Side-chain requirements of a minibinder for a Bacillales esterase

The site on this Bacillales esterase posed a twofold chemical problem: a binder had to satisfy the backbone hydrogen-bonding groups of a strand while covering a largely nonpolar surface bordered by charged residues. The starting 67-residue minibinder laid its first strand along the target strand and its helix across the adjoining surface. All structures and binding effects described here were computed, not measured in a laboratory.

Target sequence: MLDIFSIAIKAFQHDRQIRVYLPKSYLSSNKKYPVLYMHDGQNVFRNDDAIGKVSLELEKYLDEEFLDVIVVAIDQNSSERKNEYCPWENGAYSKQFLEKVTPSFGGKGKQYAEFIVEELKPYIDEKYRTMQSQTAMAGISMGGLITLYMACCYPKI

Starting binder sequence: MKKKTLVIAVFKDLNGEIEVEVKEVKDVSNVKEEARKVILEAIKELVEYTEKLKGLAKAIGYEEEEE

Backbone model:
């Protein structure tokens, strides 16, 4: 079951769409669930929602295996993805792509991480039945980069 | 760089230690399938750890009511 809503990211002054997968047992049980946070939320659950129409199809596989987990997928802002998924500006990297004004990218990853830790997770933990100490995060490519950053900087999450 | 993509999952084990899973995906035509496998594996471990924690709490006499 997918619950889809928007939440404001204060540092970016715009709303972000969040997709929450609830396990099949959620409505028929009082269980608390571990939570997996994922980046690139459009690409996580359903092909029809995916950028490029190919997703991980995670809703299908989670339902088929009856896995008791909540998955919180945070939609990407495609024009800002490499800025939001990188905590640092990539100065050395831009020299290799210098042809012209290769704009700096990155530098928004710290604010994106702070949004997750300080705004999104408290909201999710209050709205849903979560085991707050049982949190994971996963990402692909630059989504993996920001995942590692958060593991280093926020090990208690 | 060769054409490769990393899939990274981070979670905590039963001792609260951070566990990081990293998988290199060499073939972009398979990236979605390989990423899904890694993520499902991490989810299964997360669920397994969660159930073990609930079982340990009950064995010690601490109960978490989850009806």
């Amino acid at each position: 079951m997918l619950d889809i809503f928007s939440i404001a990211i204060k540092a970016f002054q715009h709303d972000r769409q969040i997709r929450v997968y609830l396990p099949k047992s959620y409505l028929s049980s009082n269980k608390k669930y571990p939570v997996l946070y994922m980046h690139d939320g459009q690409n996580v659950f359903r092909n029809d929602d995916a950028i490029g129409k190919v997703s991980l199809e995670l809703e299908k596989y989670l339902d088929e295996e009856f896995l008791d987990v909540i998955v919180v997928a945070i939609d990407q802002n495609s024009s800002e993805r490499k800025n939001e998924y990188c905590p640092w500006e990539n100065g050395a990297y831009s020299k290799q792509f210098l042809e012209k004004v290769t704009p700096s990218f990155g530098g928004k990853g710290k604010q994106y991480a702070e949004f997750i830790v300080e705004e999104l997770k408290p909201y999710i933990d209050e709205k849903y039945r979560t085991m707050q100490s049982q949190t994971a995060m996963a990402g692909i490519s630059m989504g993996g980069l920001i995942t590692l950053y958060m593991a280093c900087c926020y090990p208690k999450i | 760089m060769k054409k490769k993509t990393l899939v990274i999952a981070v979670f905590k084990d039963l001792n609260g230690e951070i566990e990081v899973e990293v998988k290199e995906v060499k073939d972009v035509s398979n990236v979605k399938e390989e990423a899904r496998k890694v993520i499902l594996e991490a989810i299964k471990e997360l669920v397994e750890y969660t159930e073990k924690l609930k079982g340990l709490a009950k064995a010690i006499g601490y109960e978490e009511e989850e009806e």

Each round altered the baseline, the best design up to that point, and was compared with it. Substitutions were always in the binder, and the partners named for them belong to the target.

Round 1 combined T5L and T50Y. Loop residue Thr5 had touched target Ser141, while helix residue Thr50 had rested on Pro34 and Met131 and hydrogen-bonded to Gln134. The pair yielded a binder predicted to grip less firmly, and was discarded. No reliable pose emerged, so the contacts offered no explanation, and neither substitution could be blamed individually.

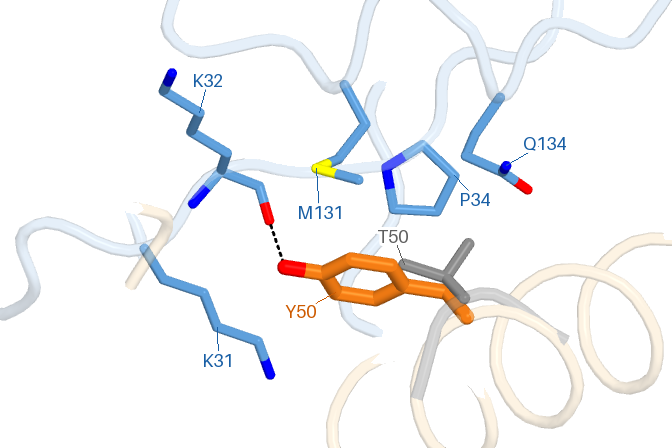
T50Y near target Pro34, Met131 and Gln134, with the old side chain gray, the new one orange and target residues blue. Throughout, dashed lines are the polar contacts of just the one model drawn; the text goes by what most predictions agree on, which may be fewer bonds.

Round 2 introduced D13N in the first strand, where Asp13 had made no persistent target contact. The binder was predicted to engage more readily and became the baseline. Asn13 paired its backbone with target Thr135 and hydrogen-bonded to the backbones of Pro155 and Lys156. The strand also shifted register by one residue, with binder Val7 and Ala9 taking over the pairing to target Ser141 and Gly139. Unlike a carboxylate, the neutral amide can donate hydrogen bonds to carbonyls, which may have favored this alignment.

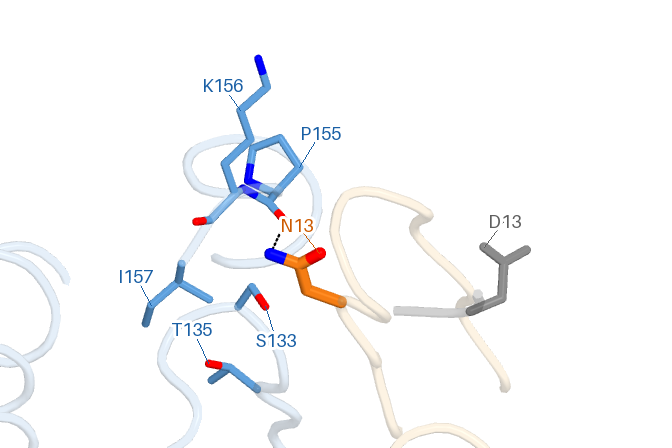
D13N near target Thr135, Pro155 and Lys156, with the old binder overlaid on the new pose.

Round 3 tested K44M in the helix, where Lys44 had formed a salt bridge with target Glu65 and lain against Leu67. The substitution destabilized the modelled complex and was dropped. Met44 retained the Leu67 contact, so the missing charge pair was the likely cost, although binder Asn13 also lost its hydrogen bond to target Lys156.

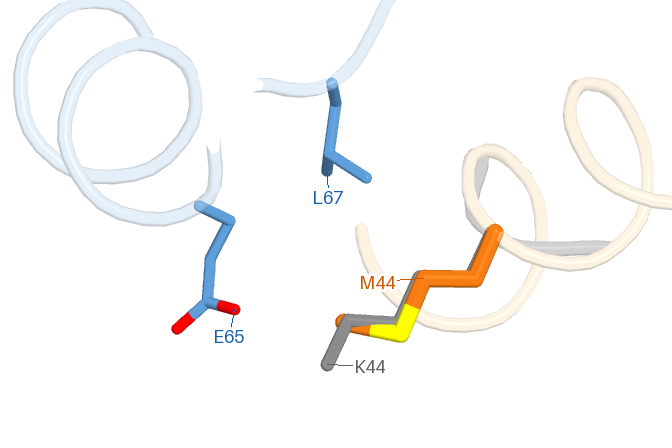
K44M beside target Glu65 and Leu67.

Round 4 applied T50K to the helix threonine that met target Pro34, Met131 and Gln134. This was expected to leave the binder holding less tightly, and it was not kept. Lys50 reached only Met131, and binder Lys54 lost its contacts with target Lys32 and Met131. A long, positive chain probably fitted poorly on this partly nonpolar patch near target lysines.

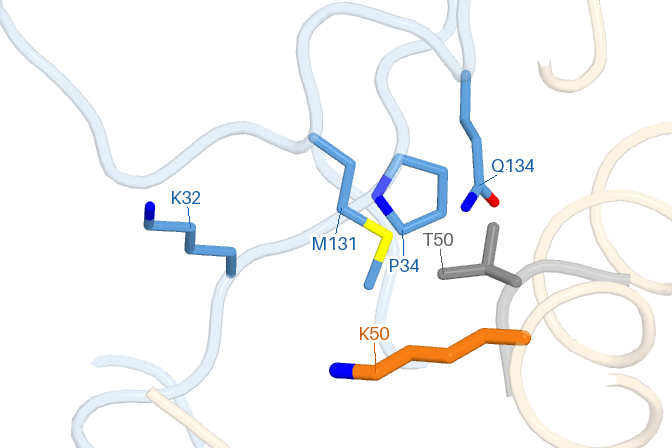
T50K near target Pro34, Met131 and Gln134.

Round 5 brought together T5P, K54R and E67N. Loop residues Thr5 and Glu67 had no lasting contacts in the baseline, while helix residue Lys54 had touched target Met131 and hydrogen-bonded to the Lys32 backbone. Predicted binding was enhanced, and all three were carried forward. Arg54 preserved those interactions and also lay against Lys31, Asn67 grazed Asn30, and Pro5 stayed clear. Binder Glu51 gained a salt bridge to target Lys31. Better engagement of that loop may have helped, but no single substitution could be credited.

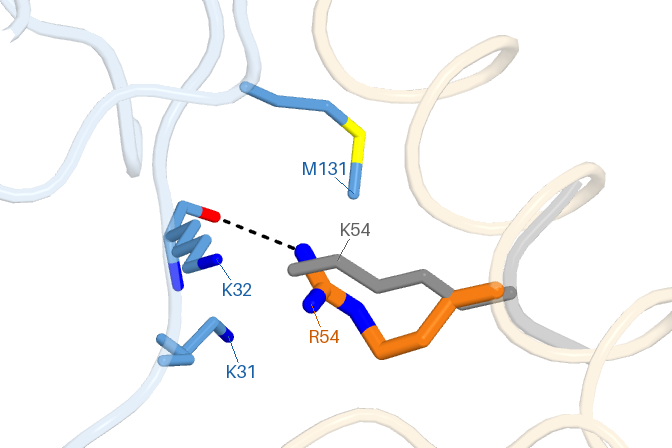
K54R beside target Lys31, Lys32 and Met131.

Round 6 paired A9E with F11Y in the first strand. Ala9 had paired with target Gly139 and nestled against Gly144, Thr147 and Leu148; Phe11 had paired with Met137 and also contacted Met150, Ala151 and Ile157. The combination was a large predicted loss for binding and was rejected. No dependable pose was found. Adding a charge and a hydroxyl to a mostly nonpolar face was a plausible cause.

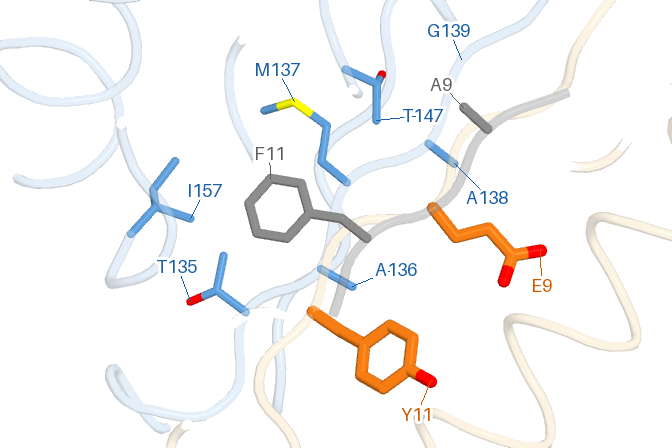
A9E and F11Y overlaid on the earlier design's pose, near target Met137, Gly139, Thr147 and Ile157.

Round 7 made L40M in the helix, where Leu40 had leaned on target Leu58 and Tyr61. The resulting binder was predicted to grip about as firmly, so the baseline stood. Met40 kept both partners and extended to Leu62 and Glu65, while binder Arg36 traded a hydrogen bond to target Leu56 for side-on contact. A wider reach evidently added little.

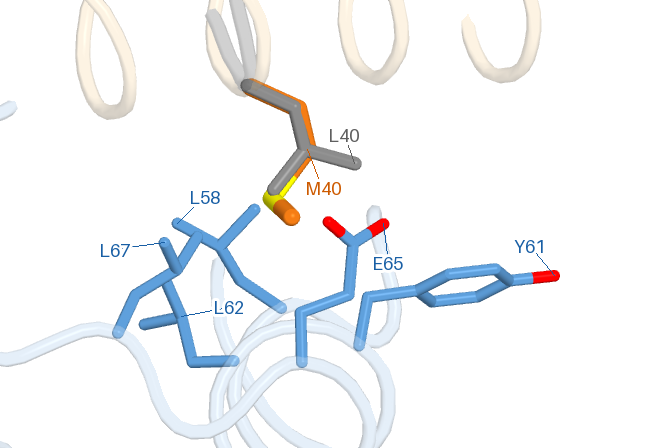
L40M near target Leu58, Tyr61, Leu62 and Glu65.

Round 8 examined F11Y alone, altering the ring that sat among target Met137, Met150, Ala151 and Ile157. The binder was predicted to engage far less readily, and the change was discarded. Tyr11 touched only Ala136, and the strand slipped back toward its starting register. The pocket probably could not accommodate the added hydroxyl, which needs both room and a polar partner. This substitution alone could therefore have accounted for the loss in round 6.

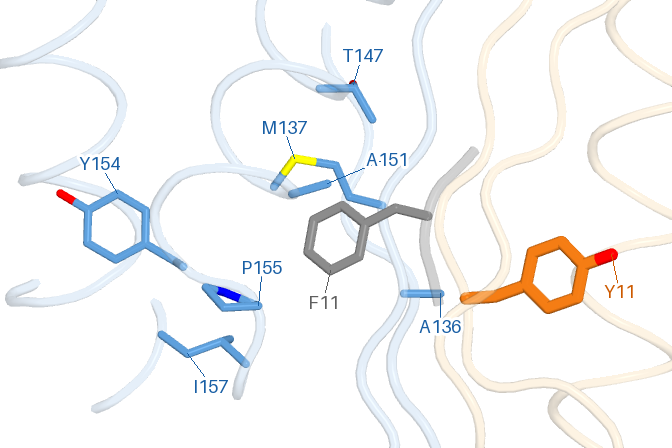
F11Y near target Ala136, Met137, Ala151 and Ile157.

Round 9 combined F11M, at the same pocket, with K12V, whose lysine had touched target Ala136. The stability of the modelled complex was essentially unchanged, and neither was adopted. Met11 maintained the backbone pairing with Met137 and contacted Ala151 and Ile157, while Val12 still met Ala136. The pocket thus appeared to need nonpolar character more than an aromatic ring.

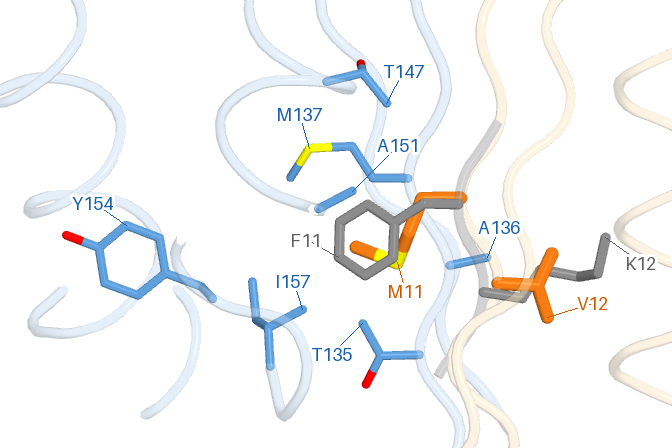
F11M and K12V near target Ala136, Met137, Ala151 and Ile157.

Round 10 joined L6V to N15D. Strand residue Leu6 had only brushed target Ser141, and loop residue Asn15 had hydrogen-bonded to Ser133, including a backbone pairing. The pair was expected to tighten binding and entered the baseline. Val6 settled against Ser141, and Asp15 kept the Ser133 bonds while adding one to Gln134. Valine's preference for strands or the carboxylate's strength as an acceptor could have contributed; the two were not separated.

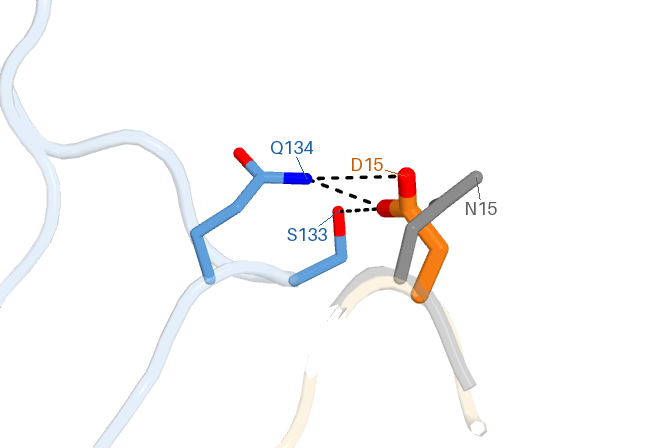
N15D beside target Ser133 and Gln134.

Round 11 introduced L53R in the helix, where Leu53 had made glancing contact with target Gln134. With it applied, computed binding was enhanced, and it was retained. Arg53 also merely skimmed Gln134, and small gains and losses elsewhere did not explain the result. A charged residue may simply have suited this peripheral position better than leucine.

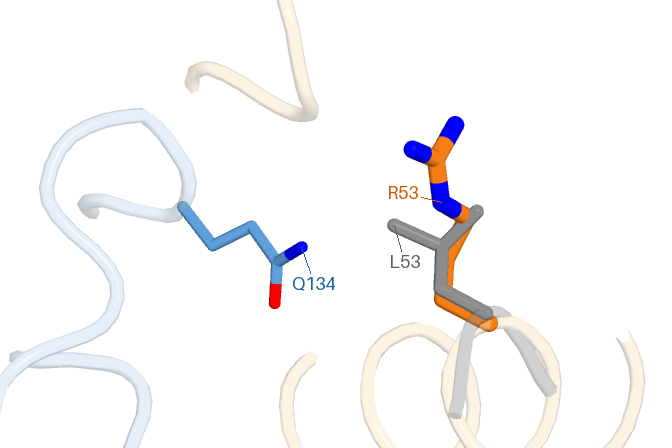
L53R near target Gln134.

Round 12 tried L40F, again replacing the helix leucine that lay on target Leu58 and Tyr61. It was roughly neutral for predicted binding and was left out. Phe40 met Tyr61, Glu65 and Leu67, but it and binder Ile39 both lost target Leu58, and the salt bridge from binder Lys44 to target Glu65 disappeared. New surface from the ring may have offset these losses.

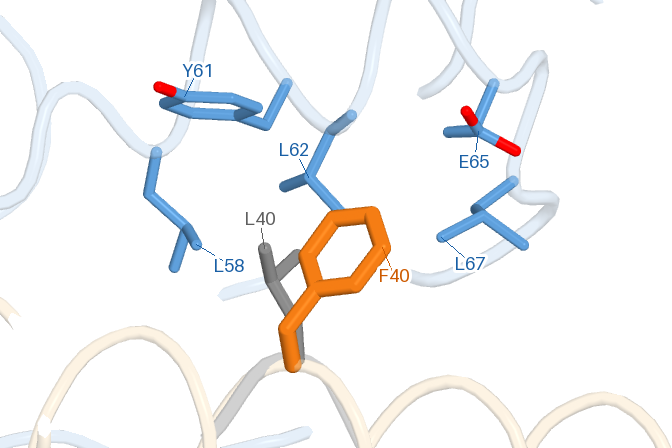
L40F near target Leu58, Tyr61, Glu65 and Leu67.

Round 13 coupled V22F with E66Q. Val22, in the second strand, had touched target Leu148, and Glu66, in the tail, had touched Asn30. The variant was predicted to grip about as firmly as the baseline, which remained in place. Phe22 found no consistent partner and Gln66 just reached Lys32, suggesting that the original contacts mattered little.

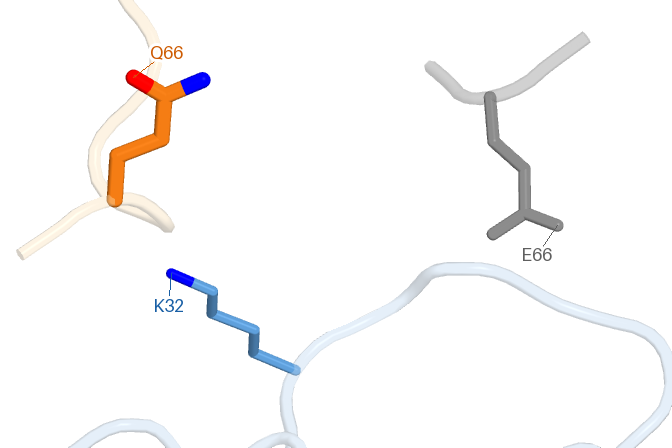
E66Q near target Lys32, with the old binder overlaid on the new pose.

Round 14 applied A9G to the strand alanine whose methyl group met target Gly144, Thr147 and Leu148. The binder was predicted to engage much as before, and alanine was kept. Gly9 gave up those contacts but still paired with Gly139, implying that the backbone mattered more here than the methyl.

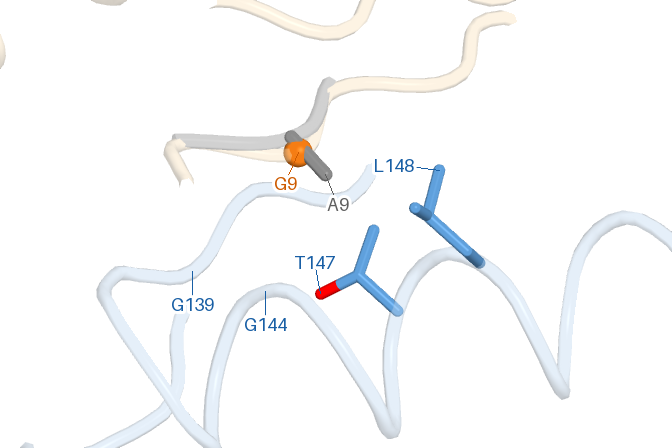
A9G near target Gly139, Gly144, Thr147 and Leu148.

Round 15 combined T50H and R54L in the helix. Thr50 had contacted target Pro34, Met131 and Gln134, while Arg54 had hydrogen-bonded to the Lys32 backbone and lain against the like-charged Lys31. The modelled complex was about equally stable, and the baseline was unchanged. His50 kept all of threonine's interactions and hydrogen-bonded to the Lys32 backbone, whereas Leu54 disengaged. Histidine may have compensated by taking over arginine's bond.

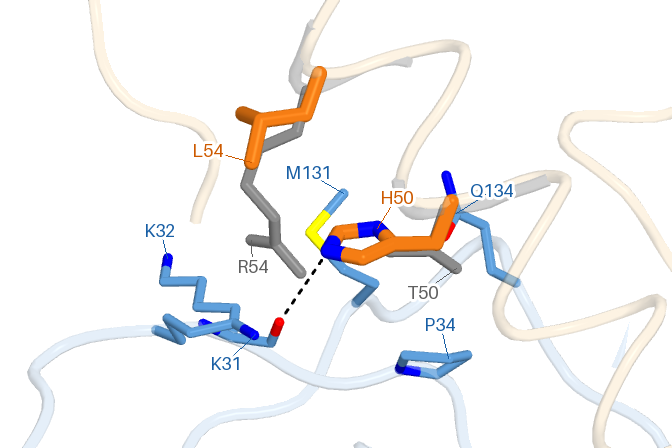
T50H and R54L near target Lys31, Lys32, Pro34, Met131 and Gln134.

Round 16 paired K32R with E51R, both in the helix. Lys32 of the binder had touched target Val54 and hydrogen-bonded to its backbone; Glu51 had formed a salt bridge with Lys31 but sat near Asp68. Binding was expected to stay about as tight, and neither was carried forward. Arg32 touched Val54 without the hydrogen bond, and Arg51 had no stable partner. Relief of the repulsion from Asp68 may have balanced the lost attractions.

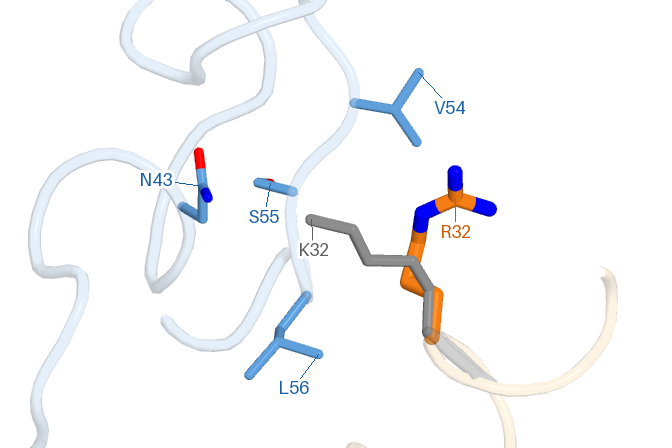
K32R near target Val54, Ser55 and Leu56.

Round 17 tested N13H with L46M. Strand residue Asn13 had paired with target Thr135 and hydrogen-bonded to the Lys156 and Ile157 backbones, while helix residue Leu46 had rested on Pro34. Predicted binding was roughly maintained, so the baseline was kept. His13 preserved the Thr135 pairing and bonded to the Ser133 and Ile157 backbones, and Met46 additionally reached Val35, Thr135 and Ala136. Histidine, also a donor, seemed able to stand in for asparagine.

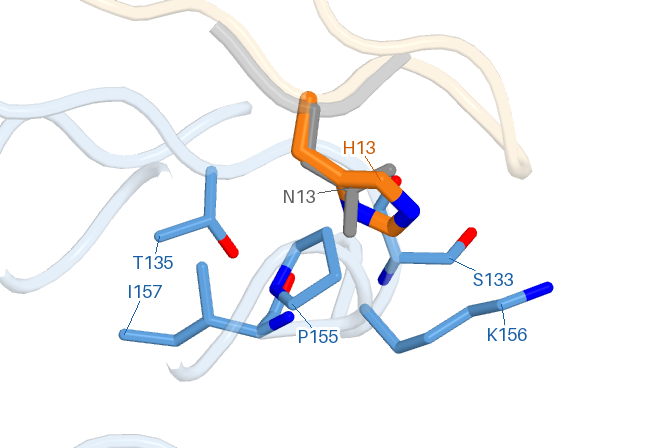
N13H near target Ser133, Thr135, Lys156 and Ile157.

The best design was the one established in round 11, carrying T5P, L6V, D13N, N15D, L53R, K54R and E67N. It was predicted to bind far better than the starting design, with a confidently modelled interface.

Final binder sequence: MKKKPVVIAVFKNLDGEIEVEVKEVKDVSNVKEEARKVILEAIKELVEYTEKRRGLAKAIGYEEEEN

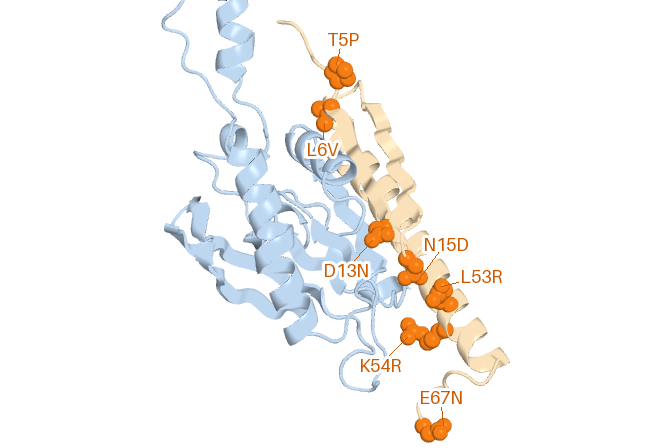
The whole final complex, with the target pale blue, the binder pale orange and side chains that differ from the start as orange spheres.

Overall, the predictions favored a binder strand whose positions 7, 9, 11, 13 and 15 paired with target Ser141, Gly139, Met137, Thr135 and Ser133, respectively. Along it, they favored a small residue at 9, a nonpolar one at 11 and a hydrogen-bond donor at 13. Val6 and Asp15 were supported only as a pair.

On the helix, binder Ile39, Leu40 and Ile43 covered the nonpolar surface around target Leu58, although only position 40 was varied, and larger side chains there brought no predicted gain. The predictions preferred lysine to methionine at 44, opposite target Glu65, and arginine to leucine at 53. At 50 they favored a residue able to touch target Pro34 while hydrogen-bonding to Gln134, as threonine and histidine did. They argued most strongly against tyrosine at 11, and also against aspartate at 13 and lysine at 50. Glutamate at 9 and tyrosine at 50 remained suspect, having been tried only alongside other substitutions.